User: The target is a nucleoside 2-deoxyribosyltransferase from Burkholderiaceae, an enzyme that moves a deoxyribose sugar between nucleobases. The binder is a nanobody. These are the starting sequences, numbered sequentially along each chain.
Target: MKLYLAGPMTGLSKLNLRAFHEEAARLRAMGYEIANPVEFNVDRNAGWQACMRVDIPELVKCDGVRMLGDWESSPDATLERHIAMKLGMKVEYARQMMV
Starting nanobody: QVQLVESGGGLVQAGGSLRLSCAASGSISNIYRMGWYRQAPGKERELVAAIDMFGDTDYADSVKGRFTISRDNAKNTVYLQMNSLKPEDTAVYYCNFREALPGGSRYETPAYWGKGTPVTVSS

Folding the sequences together gives this model.
């Protein structure tokens, strides 16, 4: 089963990148195949549209999407969830949607 | 600058209904998520319901089937229809809007919060 990780990918805090890597490692240890956008968006200076052009093809190849705990703060993750829902992909949440 | 104004709260008997409204004042564009949170005394603030720019909704398990979130994008207004109210729904209800930056952004965006509207459900 292949899952795409969705959440705030860039920001003021390196904790967002760490959250992606930690969740990917945890799920891979459980036997999941993981598309981690931090791993394939290697150009840190790429604009938003360029990143999304890389991310969307990888998303649609997956069986599901895993929404990271802070996904609500990300317009990108909100879009990715919508795409997943419309494609009939599995949508999972790392935690309850709490503030 | 941007202020969120909640209305529609009050005292209601168990089994009753209320309709909350929240409107944004000031300059806000590209709202991608609107929601309602609540906080009861001595408890943490929790999500009640949210609706995003695609119309996708999220509900706390405790309110599913009883509460309905809706929006009017022309007025930058979000509504919460609360039916079959229980004493456990007693809380201060806060609206929350999230704005996307123009041209998109990979960054987290700030949230705007209302000052809250109290809801009391008597048994």
């Amino acid at each position: 089963m292949k899952l795409y990780l969705a959440g705030p990918m860039t920001g003021l805090s390196k904790l967002n990148l760490r959250a992606f890597h930690e969740e990917a490692a945890r799920l891979r240890a459980m036997g999941y195949e993981i598309a981690n956008p931090v791993e394939f968006n290697v150009d840190r200076n790429a604009g938003w549209q360029a990143c999304m052009r890389v991310d969307i093809p990888e998303l649609v190849k997956c069986d599901g999407v895993r929404m990271l705990g802070d996904w609500e703060s990300s317009p990108d993750a909100t879009l990715e969830r919508h795409i997943a829902m419309k494609l009939g992909m599995k949508v999972e949440y790392a935690r309850q949607m709490m503030v | 600058q941007v202020q969120l104004v909640e209305s529609g709260g009050g005292l209601v008997q168990a089994g009753g209904s209320l309709r909350l409204s929240c409107a944004a004042s000031g300059s806000i564009s590209n709202i991608y998520r609107m929601g309602w949170y609540r906080q009861a005394p001595g408890k943490e603030r929790e999500l009640v319901a949210a609706i995003d720019m695609f119309g996708d909704t999220d509900y706390a398990d405790s309110v599913k089937g009883r509460f309905t979130i809706s929006r009017d994008n022309a007025k930058n207004t979000v509504y919460l229809q609360m039916n079959s109210l229980k004493p456990e729904d007693t809380a201060v209800y806060y609206c929350n809007f999230r704005e996307a930056l123009p041209g998109g952004s990979r960054y987290e965006t700030p949230a705007y919060w209302g000052k809250g509207t109290p809801v009391t459900v008597s048994s």
What does the site look like, and how does the nanobody meet it?

Reply: The site is mostly helical. Target residues Trp71, Glu72, Ser73, Pro75, Asp76, Thr78, Leu79, Arg81, His82 and Met85 form its core, with Thr10, Trp48 and others alongside. It mixes greasy patches with charges of both signs. In the starting model, the nanobody's CDR1 and CDR2 cover the helical part, while CDR3 reaches from Pro75 to Thr10 and Trp48. Both the structures and the verdicts on binding come from computation, not from experiments.

User: The first step is D52Q/R98K/Y107L, one change in CDR2 and two in CDR3. What happens?

Reply: It is predicted to diminish binding greatly, so the start remains the baseline. There, Asp52 packs on the target's Thr78 and pairs with its Arg81, Arg98 lies on Glu72 and Ser73, and Tyr107 covers Thr10 and Gly11. The variant has no reliable modelled placement, so its new contacts can't be read. Neutral Gln52 cannot keep the salt bridge, which may be part of the loss, but the three changes aren't separated.

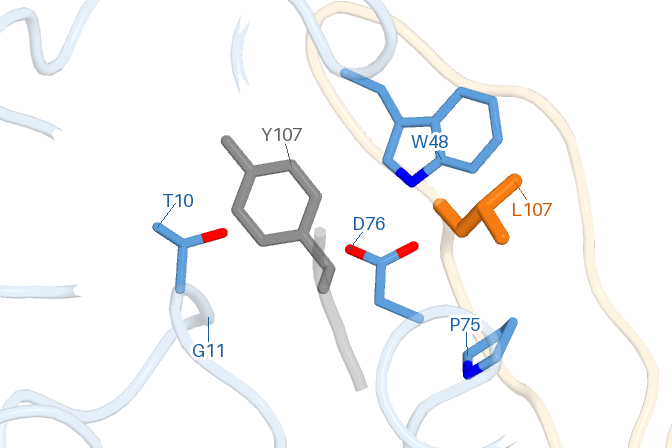
Y107L laid onto the earlier design's pose, near Thr10, Gly11, Trp48, Pro75 and Asp76 of the target (old side chain gray, new one orange, target residues blue). Here and below, any dashes link polar atoms that lie close in one sampled model; the discussion ignores those that don't recur across predictions.

User: From that same baseline, what about D58N/G103R?

Reply: The modelled interface deteriorates sharply, and the baseline stays put. Asp58, in CDR2, forms a salt bridge with the target's Arg81; Gly103, in CDR3, only grazes Trp48. Again the model finds no trustworthy pose. Asn is close to Asp in size but uncharged, so losing the pairing with Arg81 is a likely factor. Bulky Arg103 could also contribute.

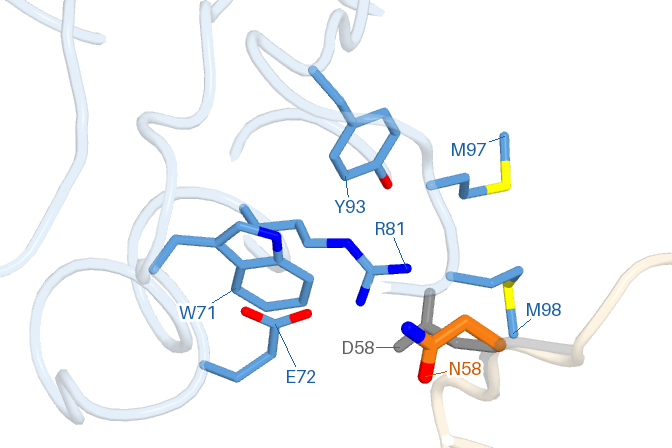
D58N, with the target's Trp71, Glu72, Arg81, Tyr93, Met97 and Met98.

User: And D58G/S105I, which puts glycine at 58 and a greasy residue in CDR3?

Reply: Predicted affinity is far lower, and the baseline is unchanged. Asp58 again gives up its salt bridge with the target's Arg81, since glycine has no side chain to offer. Ser105 has only light contact with Trp48 and Asp76 beforehand. The variant's placement is too uncertain to show what Ile105 does, so its share remains open.

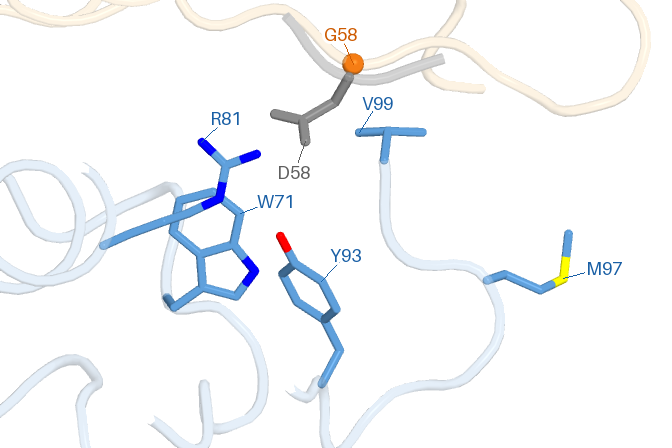
D58G, with the target's Trp71, Arg81, Tyr93, Met97 and Val99.

User: The next step is F54N/R106H. Phe54 is in CDR2 and Arg106 in CDR3. How does it fare?

Reply: It is predicted to impair binding, though less severely than the steps before it, and the baseline is kept. Phe54 packs on the target's Thr78, Leu79 and His82; Asn54 keeps only His82. Arg106 packs on Met9, Trp48 and Cys51, and its backbone hydrogen-bonds to Thr10. His106 keeps Trp48 and Cys51 and gains a hydrogen bond to Asp76, as does neighbouring Ser105. Those gains apparently don't make up for the losses, perhaps because small, polar Asn covers the greasy patch poorly.

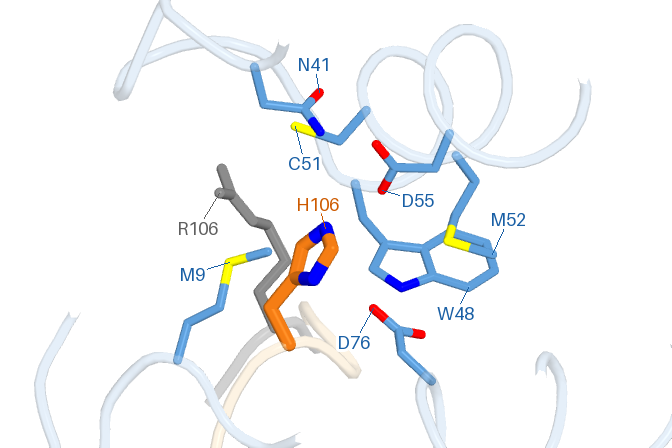
R106H, with the target's Met9, Asn41, Trp48, Cys51, Met52, Asp55 and Asp76.

User: What does Y32E/F54Q/A100Q do, spread over all three CDRs?

Reply: It is predicted to weaken binding by a large margin, so it isn't carried forward. In the baseline, the Tyr32 side chain hydrogen-bonds to the backbone of the target's Glu72, Ser73 and Ser74 and packs on Ser74, Pro75 and Thr78. Phe54 covers Thr78, Leu79 and His82, and Ala100 sits against Pro75. No dependable pose emerges for the variant. Replacing two aromatic rings with polar chains probably costs packing, but no single change can be blamed.

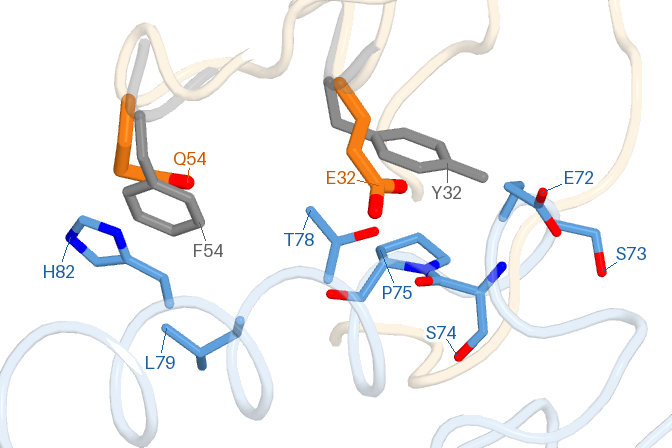
Y32E and F54Q laid onto the earlier design's pose, near the target's Glu72, Ser73, Ser74, Pro75, Thr78, Leu79 and His82.

User: Now D58F/E108N. Could an aromatic residue work at 58?

Reply: Not in this pairing: the modelled interface is much worse, and the baseline holds. Phe58 is large but can't form a salt bridge with the target's Arg81 as Asp58 does. Glu108, in CDR3, packs on Pro8 and Ser73 and hydrogen-bonds to Asn16, although it also lies near Asp70, which carries the same charge. Asn108 would remove that clash of charges, yet no rescue is seen. The pose is too unsure to say more.

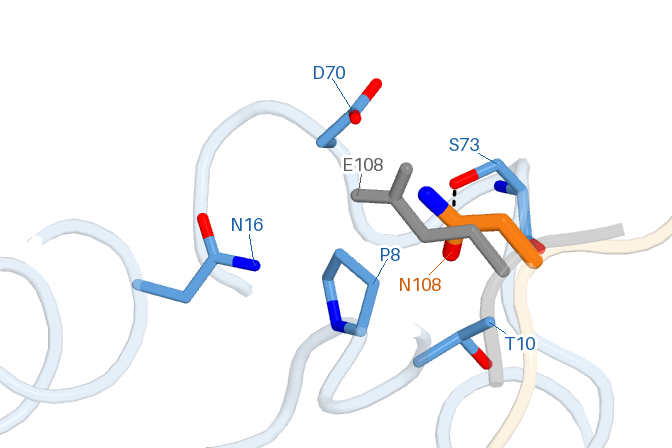
E108N, with the target's Pro8, Thr10, Asn16, Asp70 and Ser73.

User: What about D58N/L101G, where Leu101 is a CDR3 residue?

Reply: Binding is predicted to suffer badly, and the baseline does not move. Asn58 lacks the charge that lets Asp58 pair with the target's Arg81, a plausible source of trouble. Leu101 has no steady contact with the target to begin with, so contacts cannot explain any effect of Gly101. The model settles on no clear arrangement.

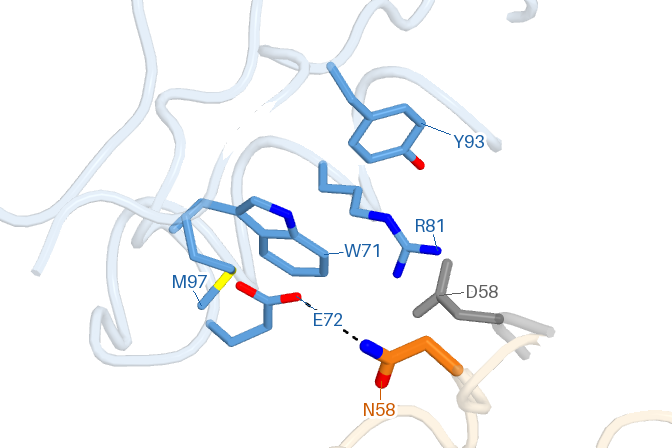
D58N, with the target's Trp71, Glu72, Arg81, Tyr93 and Met97.

User: Y32F/R33N/E108G is next, with two neighbours in CDR1 and one residue in CDR3.

Reply: Predicted affinity is much lower, leaving the baseline as it was. Tyr32 would lose the hydroxyl it uses to reach the target's backbone at Glu72, Ser73 and Ser74. Arg33 packs on Trp71 and Glu72, despite lying near like-charged Arg81, and Glu108 holds Pro8, Ser73 and Asn16. Asn33 is shorter and uncharged, so it probably suits acidic Glu72 less well. With no firm pose, the three effects can't be told apart.

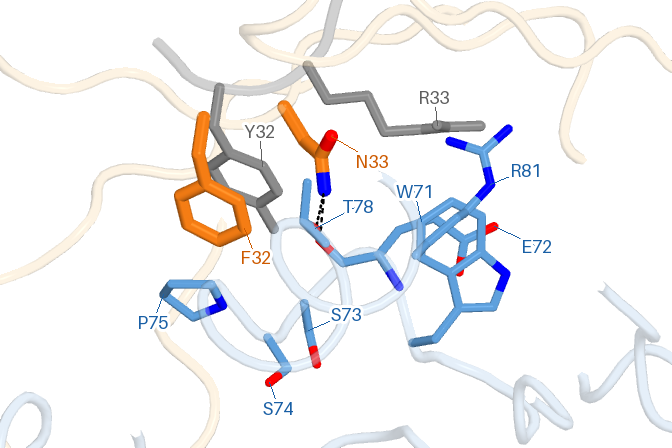
Y32F and R33N, with the target's Trp71, Glu72, Ser73, Ser74, Pro75, Thr78 and Arg81.

User: And R33L/R98K/E108R?

Reply: The prediction is a large loss of binding, so the baseline carries on. Leu33 removes the positive charge that Arg33 places beside the target's Glu72, a likely handicap. Lys98 keeps the charge of Arg98, which packs on Glu72 and Ser73. Arg108 reverses the charge near Asp70, which might look attractive on paper, but no benefit shows. The variant can't be placed with confidence, so its contacts leave the result only partly explained.

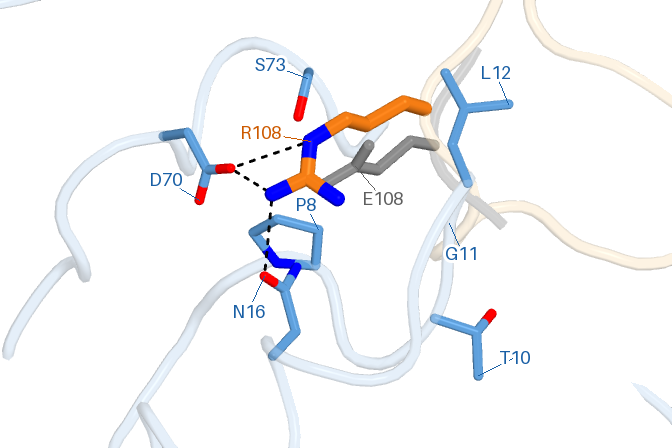
E108R, with the target's Pro8, Thr10, Gly11, Leu12, Asn16, Asp70 and Ser73.

User: Does R33L/E108G, without any change at 98, behave differently?

Reply: No, it too is predicted to impair binding heavily, and the baseline remains. So a large drop doesn't require R98K. Leu33 again cannot offer a positive charge to the target's Glu72, while Gly108 gives up the side chain that packs on Pro8 and Ser73 and hydrogen-bonds to Asn16. Which matters more is unclear, as the modelled pose is unreliable.

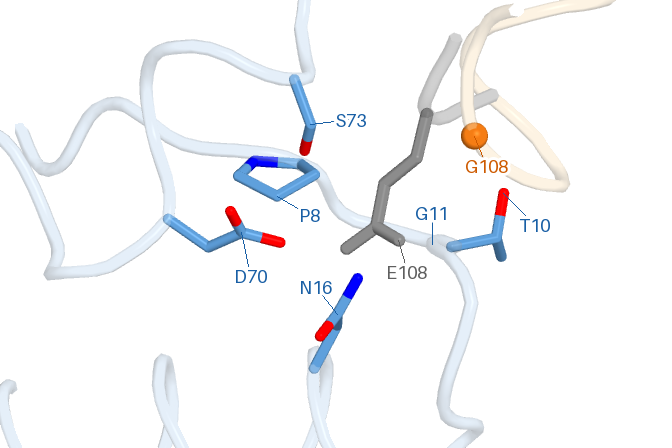
E108G, with the target's Pro8, Thr10, Gly11, Asn16, Asp70 and Ser73.

User: Now Y32F/P110Y, which pairs the CDR1 change seen earlier with one late in CDR3.

Reply: This one is predicted to boost binding, and it becomes the new baseline. Phe32 gives up Tyr32's hydrogen bonds to the target's backbone but packs on Ser73, Ser74 and Pro75. Position 110 has no steady contact before or after. Elsewhere, Glu108 moves away from Pro8, Ser73 and like-charged Asp70. Phe keeps an aromatic ring for Pro75, which may be why the lost hydrogen bonds are tolerated, but the contacts don't really explain a gain. Neither change can claim it alone.

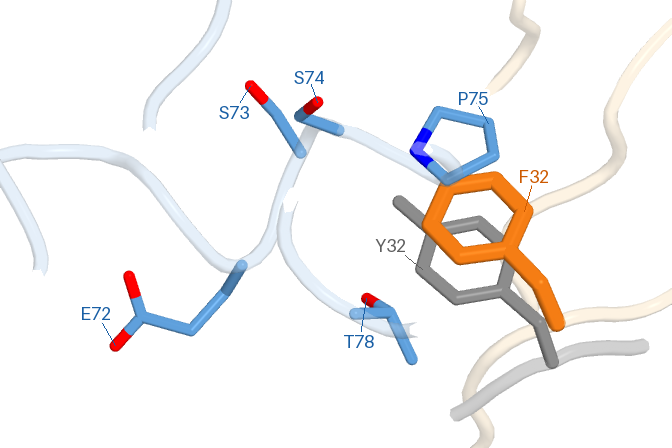
Y32F, with the target's Glu72, Ser73, Ser74, Pro75 and Thr78.

User: On that new baseline, what does F54M/D56N/D58G do across CDR2?

Reply: The modelled interface deteriorates severely, so Phe32 and Tyr110 stay with the CDR2 they had. Phe54 packs on the target's Thr78, Leu79 and His82; Asp56 hydrogen-bonds to His82 and packs on Met85; Asp58 pairs with Arg81. Met54 is still greasy, but two acidic residues disappear, including Arg81's partner, which probably hurts. No sound pose is available to divide the loss among the three.

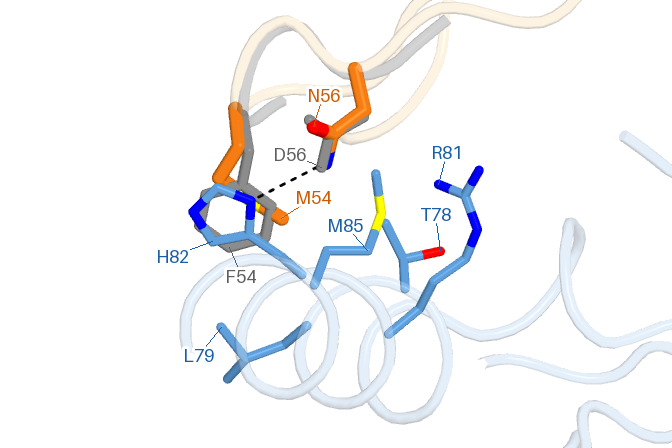
F54M and D56N, with the target's Thr78, Leu79, Arg81, His82 and Met85.

User: And F54G/D58N/Y107F?

Reply: Binding is predicted to be far weaker, and the baseline is retained. Gly54 has no side chain to cover the target's Thr78, Leu79 and His82, a likely weakness. Asn58 also lacks the charge for Arg81. Tyr107 packs on Thr10 in this baseline, and Phe107 would keep the ring without the hydroxyl. Its own effect is hidden by the other two changes and by an uncertain pose.

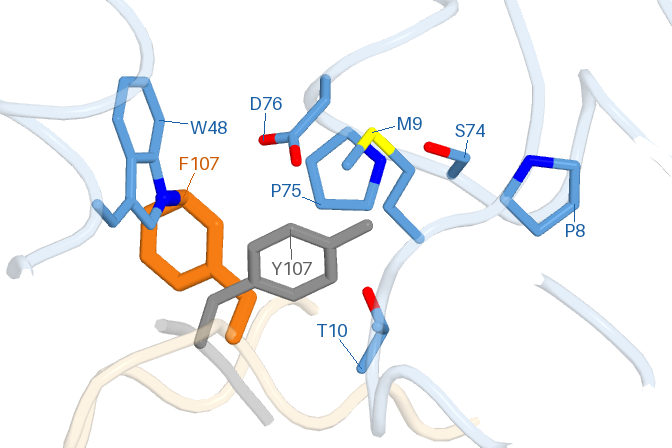
Y107F, with the target's Pro8, Met9, Thr10, Trp48, Ser74, Pro75 and Asp76.

User: F32Y/R33Y restores the original tyrosine at 32 and adds another beside it. Is that helpful?

Reply: It is predicted to diminish binding strongly, so Phe32 and Arg33 both stay. Phe32 packs on the target's Ser73, Ser74 and Pro75, while Arg33 lies on Trp71 and Glu72. Tyr33 is aromatic but has no positive charge for Glu72, which may count against it. The placement is unresolved, and the step doesn't isolate either position.

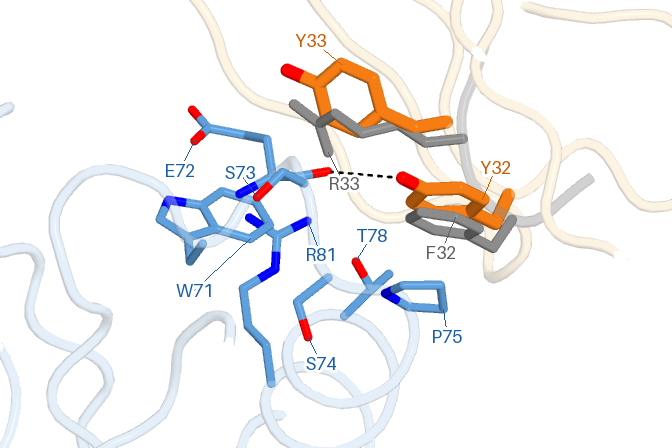
F32Y and R33Y, with the target's Trp71, Glu72, Ser73, Ser74, Pro75, Thr78 and Arg81.

User: What about D52N/T109R, in CDR2 and CDR3?

Reply: Predicted affinity falls a long way, and the baseline survives. Here the new contacts can be read, and the whole pose shifts. Asn52 still packs on the target's Thr78 but loses the salt bridge with Arg81. Asp56 pairs with Arg81 instead, leaving His82 and Met85. Thr109 packs on Pro75, whereas Arg109 turns to Ser73, packing there and hydrogen-bonding to its backbone. Arg109's extra size may help dislodge the binder, though Asn52 could be equally involved.

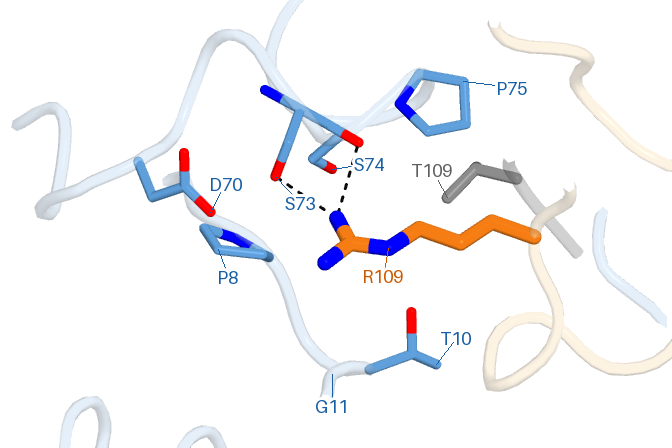
T109R, with the target's Pro8, Thr10, Gly11, Asp70, Ser73, Ser74 and Pro75.

User: Then D52P/R98I, which replaces two charged residues?

Reply: It is predicted to impair binding by a wide margin, with no change to the baseline. Asp52 packs on the target's Thr78 and pairs with Arg81; uncharged Pro52 cannot do the latter, a probable cost. Arg98 packs on Ser73 in this baseline, and what Ile98 does there is unknown because the model gives no secure pose.

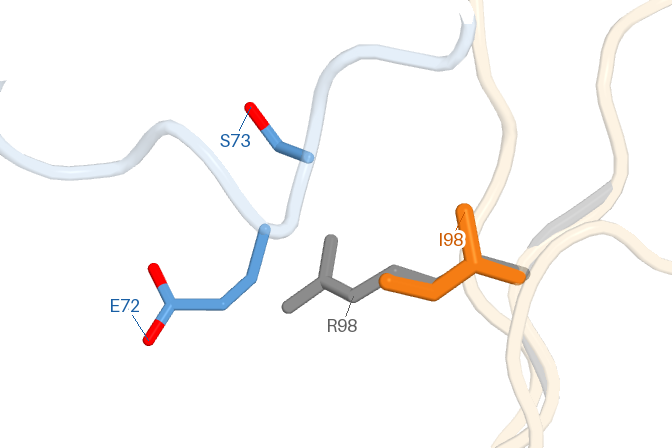
R98I laid onto the earlier design's pose, near the target's Glu72 and Ser73.

User: And L101I/R106Q/A111S, all in CDR3?

Reply: The modelled interface improves, and this design replaces the baseline. Positions 101 and 111 lack steady target contact before and after. Arg106 packs on the target's Thr10, Trp48 and Cys51; Gln106 touches only Thr10 and Trp48, and lightly. Meanwhile Ser105 gains a backbone-to-backbone hydrogen bond with Trp48, and Tyr107 gains a hydrogen bond to Asp76. These new polar contacts may outweigh what Arg106 gave up, but the three changes come together, so none earns sole credit.

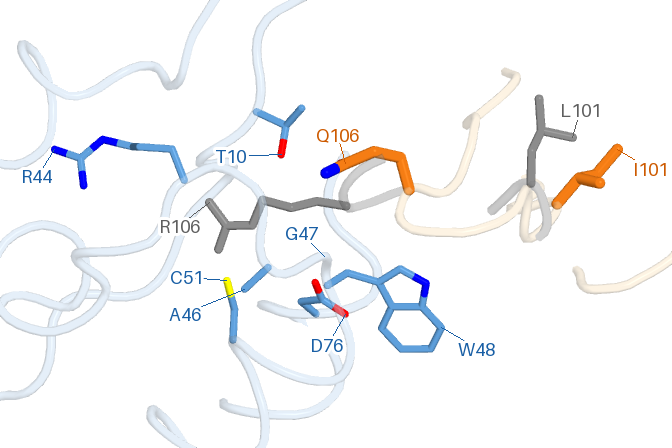
R106Q and L101I, with the target's Thr10, Arg44, Ala46, Gly47, Trp48, Cys51 and Asp76.

User: Which design ends up best?

Reply: The one just described, carrying Y32F, L101I, R106Q, P110Y and A111S. It is predicted to bind better than the start, and its modelled interface is held with moderate confidence.
Final nanobody: QVQLVESGGGLVQAGGSLRLSCAASGSISNIFRMGWYRQAPGKERELVAAIDMFGDTDYADSVKGRFTISRDNAKNTVYLQMNSLKPEDTAVYYCNFREAIPGGSQYETYSYWGKGTPVTVSS

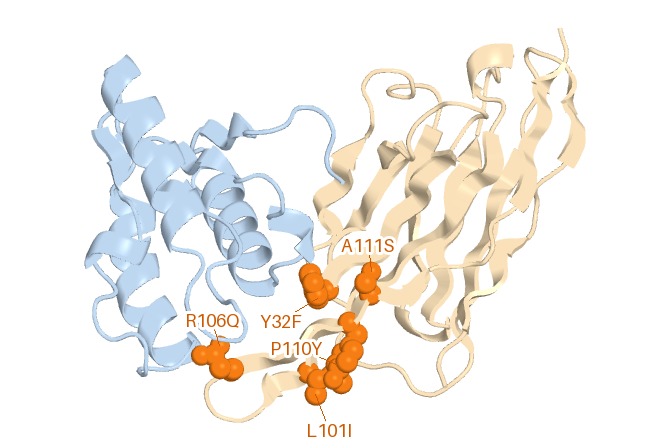
The whole final complex, target pale blue and binder pale orange, with the side chains that differ from the start as orange spheres.

User: So what does this target want from a binder?

Reply: The predictions favor acids in CDR2. Binder Asp52 and Asp58 both pair with the target's Arg81, and every replacement tried at either came with a large predicted loss, always alongside other changes. Asp56, which serves His82 and Met85, looks worth keeping on thinner evidence. Between them, position 54 favors Phe against Thr78, Leu79 and His82; Asn, Gln, Met and Gly all appear in weaker predicted designs.

In CDR1, position 33 favors Arg beside Glu72, since Asn, Leu and Tyr all accompany large losses. Position 32 seems to want an aromatic ring near Pro75. Phe is in the best design, though it also appears in a poor combination.

In CDR3, small Ala100 and Thr109 fit against Pro75, and Gln or Arg there came with losses. Tyr107 is worth keeping for Asp76 and Trp48. Arg98 is best left alone, though the reason is less clear, and so is Glu108, even though it makes no clear contact in the final model. Position 106 can accept Gln, at least in the winning combination. Avoid stripping charge opposite Arg81 or Glu72, shrinking Phe54, or crowding Pro75. Treat all of this as modelled preference, since most changes were never tested alone.